# Minibinder variants against PyrR

Target, the bifunctional protein PyrR from Bacteroidota: MRKKGKVLFNQAQLMRTIDRLCYQIIERHEDFDNLCLIGIQTKGADLAMRIHRRLAELKGSSPRFFGKLDITFFRDDFRKDNRILQAQETEMDFLIEERQVILVDDVLYTGRTIQAALQALSNFGRPASIELMVLIDRRFNRHLPIQANYSGLRVDAIQDAYVKVELQEIEGEDRVIFFDSEKNSND

Starting binder, 67 residues: MTEEELQKLKRVQRQMIRAALRYYGEDDPKLQELKRELKENVHTFEELVDLNRRYMARIERLRRARQ

The predicted pose of the binder on its target:
Amino acid sequence: MRKKGKVLFNQAQLMRTIDRLCYQIIERHEDFDNLCLIGIQTKGADLAMRIHRRLAELKGSSPRFFGKLDITFFRDDFRKDNRILQAQETEMDFLIEERQVILVDDVLYTGRTIQAALQALSNFGRPASIELMVLIDRRFNRHLPIQANYSGLRVDAIQDAYVKVELQEIEGEDRVIFFDSEKNSND
Amino acid sequence: MTEEELQKLKRVQRQMIRAALRYYGEDDPKLQELKRELKENVHTFEELVDLNRRYMARIERLRRARQ
């Protein structure tokens, strides 16, 4: 009998993980005057917004610059004919020139999404540094030499597994679900 | 490429130019020219790519001038 899906994080665990990630940012950045927090649309942007608000609660200030990055045009799988593209708007009214950047996404898998995001970011200047934050790190499936500087949970399942991040803003609840690959991804 | 996708990409390019004007100076004549050209003269993806290339070249010159 195949499992439908296993909840790895419920809402309370996700909230505590976000708090830990926020404290890691506070430890590594003395102040936020030269810091940009940028989330990759859509779930990376929602997570970044939560982090931005929580940093204000914990430290009394948020990163000076907050943005949302749409990478639909820069993905190398854009040419698939049967894929429905859902473009989300980039919302960045600042340059990243000479600034520290924290780039946020929900899941780091092959690294191809991050490669596309780095290409898109080059249009906004040359940053002093870029750090990567992901909620879920699937480190055994990399196609590129890319790793996260901050991760919520490392999932070591091999290529036959699937992880879904669900957020209140989109799915109506906060959780992370793990699916065994022997189940159909559509189950 | 659809017209809707082109318009979304043009909006992103306009954000880039506005951000650059805020960072380097609202009166920069080349960035103001690119802003106007984006509105009036860019009707295809190829024209947008060419404008983006010229934008990136201007940013590089402005970066070097601040050194």

The site on the target combines hydrophobic side chains (F73, F74, F94, L95, F124), exposed loop backbone around T90 and M92, and polar or charged residues (E89, D93, E97, N123, R126). The binder meets it mainly through helices 1 and 3. Nothing here is measured in a lab: every structure and outcome is a model's prediction.

Each variant is built on, and compared with, the best design so far, called the parent sequence. Residues belong to the binder unless marked as the target's.

Variant 1. The changes are L9->V, A19->R and F45->V. L9 and F45 rest against target F73, and A19 sits against target D93, F94 and L95. Predicted binding after these changes is far weaker, and the parent sequence stays. The model cannot place the binder with confidence. Arginine may be too large for the space alanine fills, and the valines may cover target F73 poorly, but these effects cannot be separated.

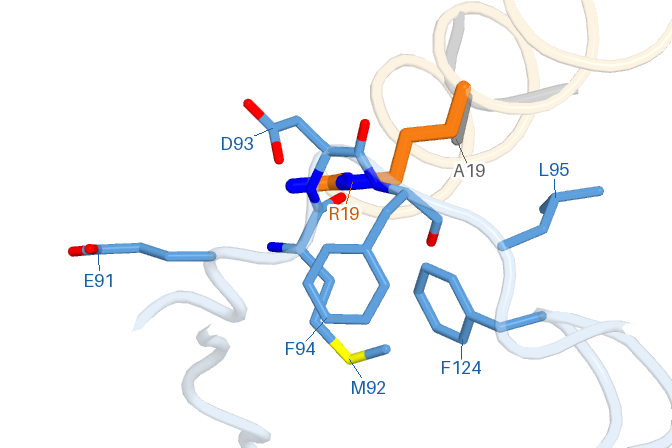
A19->R overlaid on the parent's pose near target D93, F94 and L95, with the old side chain gray, the new one orange and target residues blue. Throughout, dashed lines are the polar contacts of just the one model drawn; only those that persist from model to model count as bonds in the text.

Variant 2. M56->T replaces a helix 3 methionine that lies against target N123. If it is applied, binding is expected to go down, so it is dropped. Threonine only grazes target N123, the binder shifts, and N52 loses its hydrogen bond to that residue. The longer methionine probably helps seat helix 3.

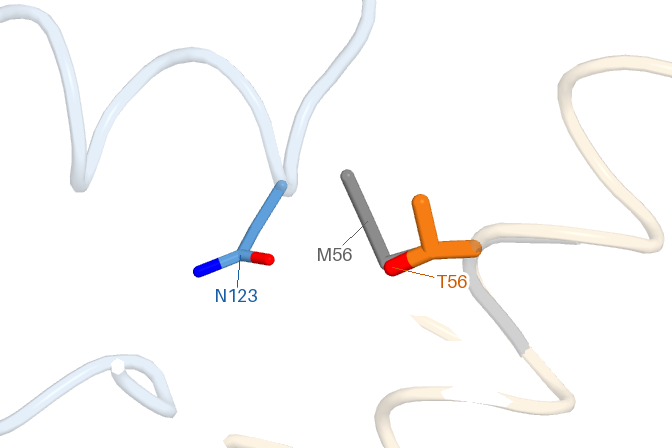
M56->T beside target N123, with the old binder overlaid on the new pose.

Variant 3. V12->F, Y24->F and R53->A come together. V12 touches target T90, Y24 touches target L95, and R53 has no lasting contact. The computed verdict is stabilizing for binding, and this becomes the parent sequence. In a shifted pose, F12 reaches target L69, D70, F73, F74, T90 and F124, while F24 and A53 make no stable contact. An aromatic ring filling a largely hydrophobic pocket is a plausible reason, though V12->F is not tested alone.

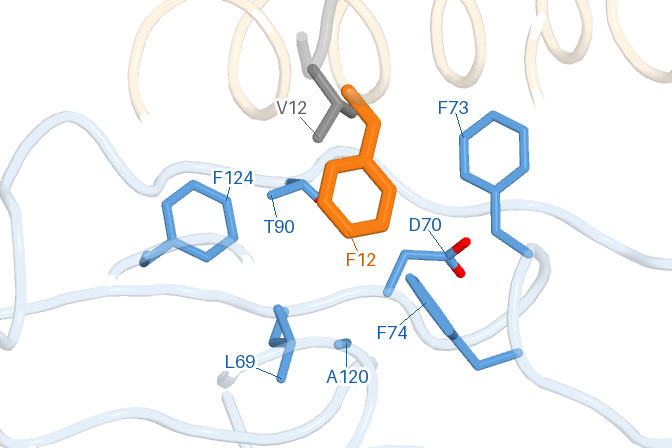
V12->F among target L69, F73, F74, T90 and F124.

Variant 4. I59->M alters a helix 3 residue with no consistent target contact. When it is applied, modelled binding strengthens, and the change is carried forward. M59 only brushes target N123, so the contacts do little to explain the gain. A flexible, unbranched side chain may fit more easily here.

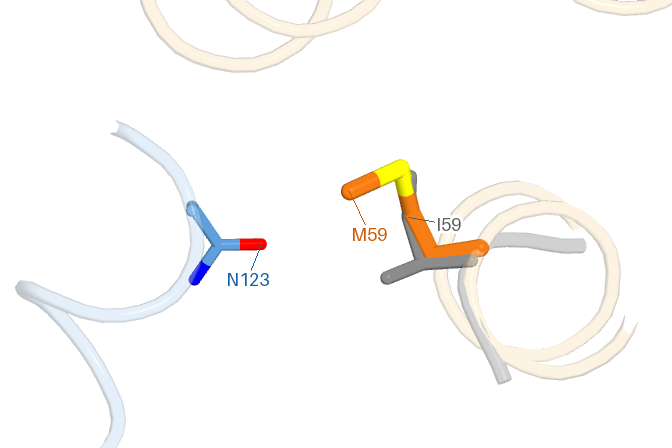
I59->M beside target N123.

Variant 5. The changes are R22->K, P29->A and E60->D. R22 lightly touches target D93, F94 and L95, while P29 and E60 have no regular target partner. Per the model, the set probably lowers affinity, and it is not kept. K22 forms a salt bridge and a backbone hydrogen bond with target D93, and the binder shifts, moving K8 from target Q88 and E89 toward target F73 and A87. These contacts offer no clear cause for the loss.

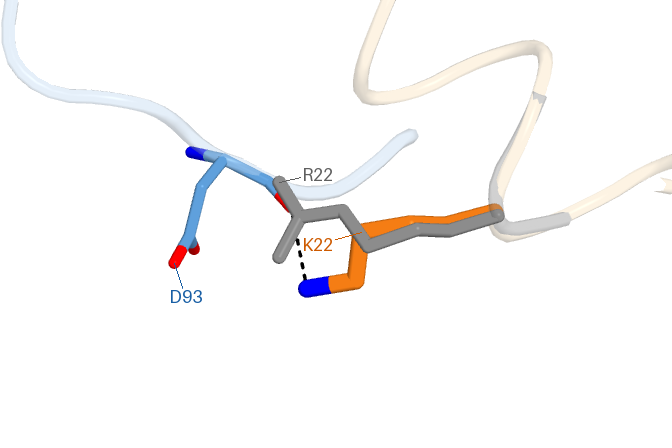
R22->K beside target D93, with the old binder overlaid on the new pose.

Variant 6. This variant combines E5->L, Q13->V and A53->Y. E5 contacts target Q86, Q13 contacts target F73, and A53 grazes target R79. Binding afterward is predicted to be much weaker, so the parent sequence stands. The pose moves, L5 settles against target F73 and F78, and neither V13 nor Y53 holds a contact. Losing the Q13 packing may contribute, but no single change can be blamed.

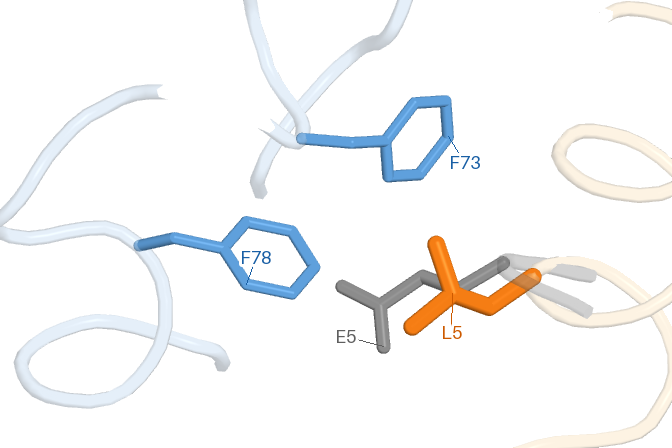
E5->L near target F73 and F78, with the old binder overlaid on the new pose.

Variant 7. The changes are E5->D, F12->Y and F45->D. E5 touches target Q86, F12 occupies the pocket around target F74 and F124, and F45 touches target F78. If they are applied, computed binding goes down sharply, and all are discarded. With the binder shifted, D5 meets target F73 and D45 has no steady partner. Y12 hydrogen-bonds to target D70 but loses target L69 and F124. Polar groups in place of hydrophobic packing may account for the drop.

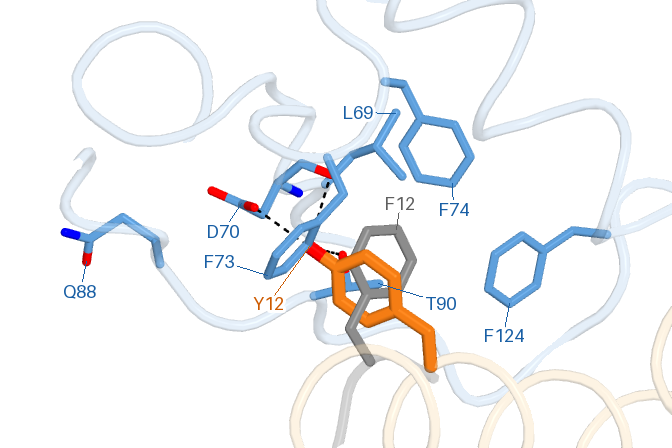
F12->Y among target D70, F73, F74, T90 and F124.

Variant 8. R22->G, N52->Q and M59->S are made together. R22 skims target D93, F94 and L95, N52 touches target F73 and hydrogen-bonds to target R79, and M59 brushes target N123. The predicted verdict is strongly destabilizing for binding, and the parent sequence remains. No reliable pose emerges, so the new contacts are unknown. Glycine tends to loosen helices, but either helix 3 change could also be responsible.

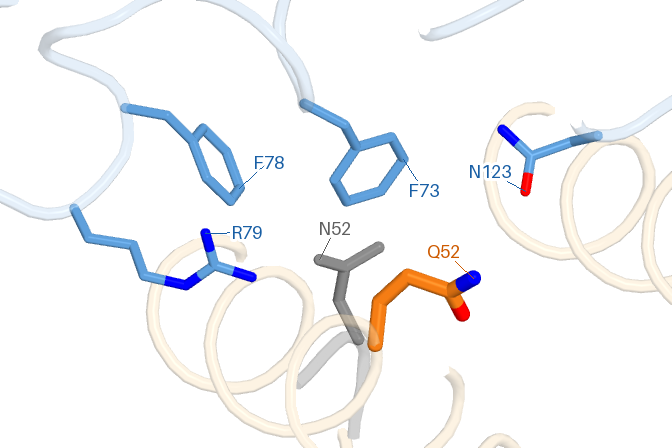
N52->Q overlaid on the parent's pose near target F73, F78, R79 and N123.

Variant 9. R22->K is now made alone, replacing the arginine that skims target D93, F94 and L95. When it is applied, predicted binding stays about the same, and the parent sequence keeps R22. K22 lightly touches target D93 and L95. Either positive side chain appears acceptable, which suggests that the loss in variant 5 involves its other changes or the combination.

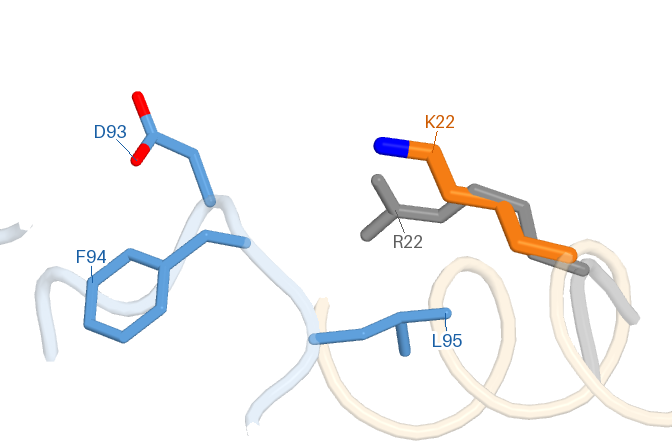
R22->K beside target D93, F94 and L95.

Variant 10. N52->R replaces the asparagine that contacts target F73 and hydrogen-bonds to target R79. Per the model, it lowers affinity greatly, and it is dropped. R52 hydrogen-bonds to target N123 instead, and the binder shifts, rearranging contacts along helix 1. A long, positive side chain may be hard to accommodate near target R79, which has the same charge.

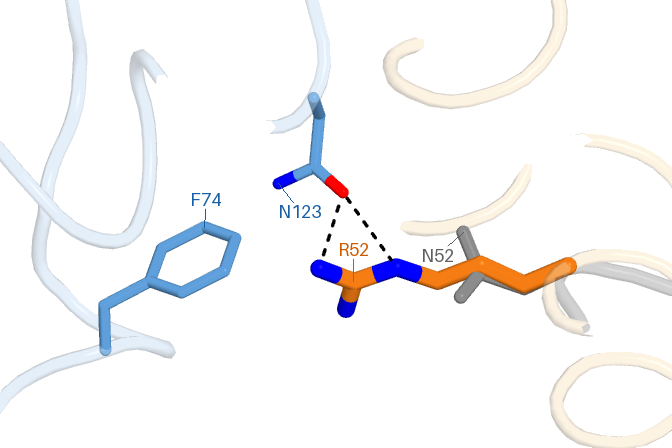
N52->R near target F74 and N123, with the old binder overlaid on the new pose.

Variant 11. D50->A removes a helix 3 charge that has no stable target contact. Predicted binding after the change is about the same, and it is not adopted. A50 also makes no lasting contact, although E5 picks up target A87. Position 50 probably lies outside the interface.

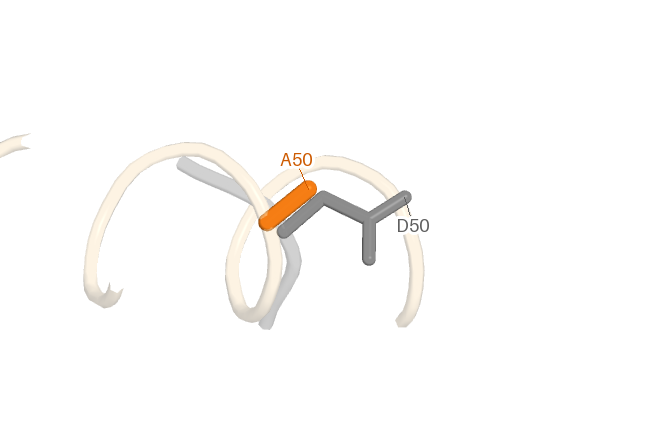
D50->A, with no target residue close enough to draw.

Variant 12. The changes are M16->V, R22->K and P29->A. M16 lies against target F73, F74, N123 and F124, R22 skims target D93, F94 and L95, and P29 has no steady partner. If they are applied, binding is expected to go up, and this becomes the parent sequence. V16 keeps target N123 and F124, K22 forms a salt bridge with target D93, and A29 stays unengaged. In the shifted pose, F12 gains target A120, and K8 reaches target F73 and the backbone of target A87. The smaller valine may let helix 1 settle differently. The other two changes also occur in variant 5, which points toward M16->V without isolating it.

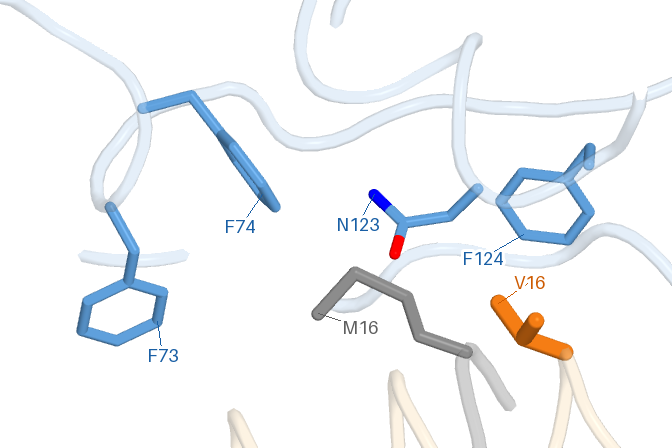
M16->V among target F73, F74, N123 and F124.

Variant 13. R63->Y replaces an arginine that lies against target E97 and R126 and forms a salt bridge with the former. The modelled verdict is strongly destabilizing for binding, so R63 stays. Y63 touches target E97, G125 and R126 but cannot pair charges. Y23 also loses its hydrogen bond to the backbone of target E97, and M59 loses target L95. The salt bridge likely anchors this end of the interface.

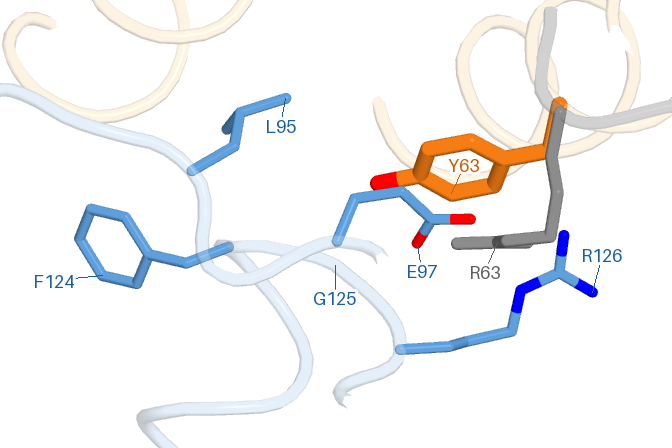
R63->Y near target E97, G125 and R126.

Variant 14. This variant combines F12->Y, F45->Y and R63->L. F12 contacts target F74, T90, A120, N123 and F124, F45 now has no steady partner, and R63 pairs with target E97. When these are applied, predicted binding weakens, and none is kept. Y12 hydrogen-bonds to target N123 and the backbone of target A120, Y45 remains unengaged, and L63 touches target E97 without a salt bridge. Q15 and Y23 lose backbone hydrogen bonds to target T90 and E97, respectively. The missing charge, the added hydroxyl in the pocket, or both may be responsible.

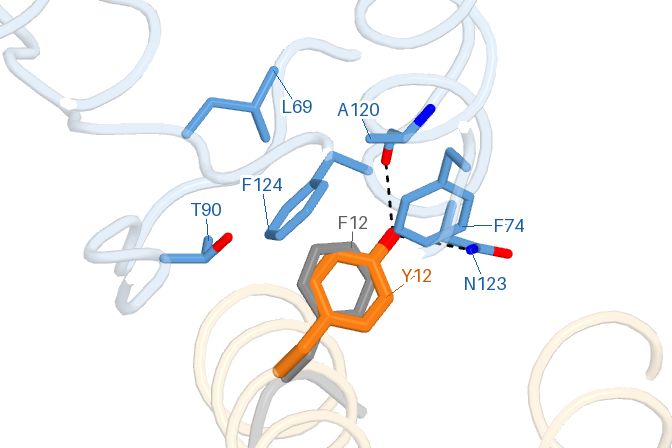
F12->Y among target F74, T90, A120, N123 and F124.

Variant 15. F24->Y restores the starting residue where F24 now rests against target L95. Per the model, it probably does not alter affinity, and the parent sequence is retained. Y24 touches target L95 too, so the hydroxyl seems to matter little.

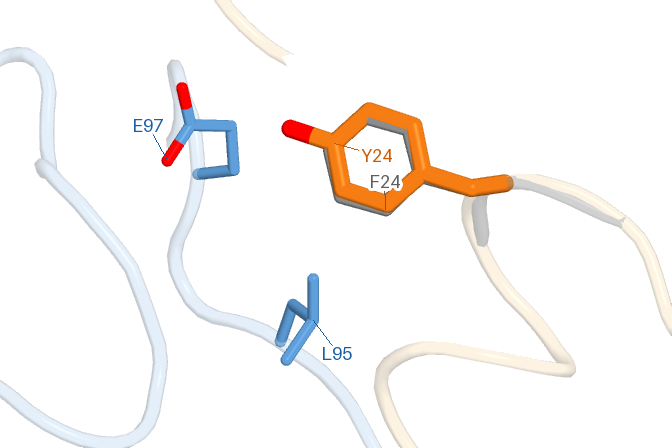
F24->Y beside target L95 and E97.

The best design overall is variant 12, which carries V12->F, M16->V, R22->K, Y24->F, P29->A, R53->A and I59->M. It is predicted to bind far better than the starting binder, with a confidently modelled interface.

Final binder: MTEEELQKLKRFQRQVIRAALKYFGEDDAKLQELKRELKENVHTFEELVDLNARYMARMERLRRARQ

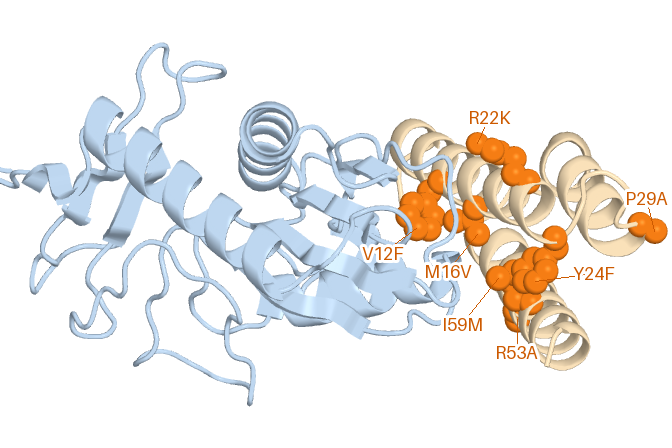
The final complex, with the target pale blue, the binder pale orange and side chains that differ from the start as orange spheres.

Against this target, the predictions favor a hydrophobic face on helix 1. It has phenylalanine at 12 in the pocket around target F74 and F124, a compact valine at 16, alanine at 19 against target F94 and L95, and L9 against target F73. Polar contacts surround this face: K8, Q15, Y23 and Y55 hydrogen-bond to target backbone, and R11 pairs with target E89. On helix 3, the predictions favor asparagine at 52 near target N123, methionine at 56 and 59, and arginine at 63 to pair with target E97.

The model accepts arginine or lysine at 22, phenylalanine or tyrosine at 24, and aspartate or alanine at 50. Single changes argue for avoiding arginine at 52, threonine at 56 and tyrosine at 63. Tyrosine at 12, arginine at 19, glycine at 22 and leucine at 63 also look unfavorable, though they appear only alongside other changes.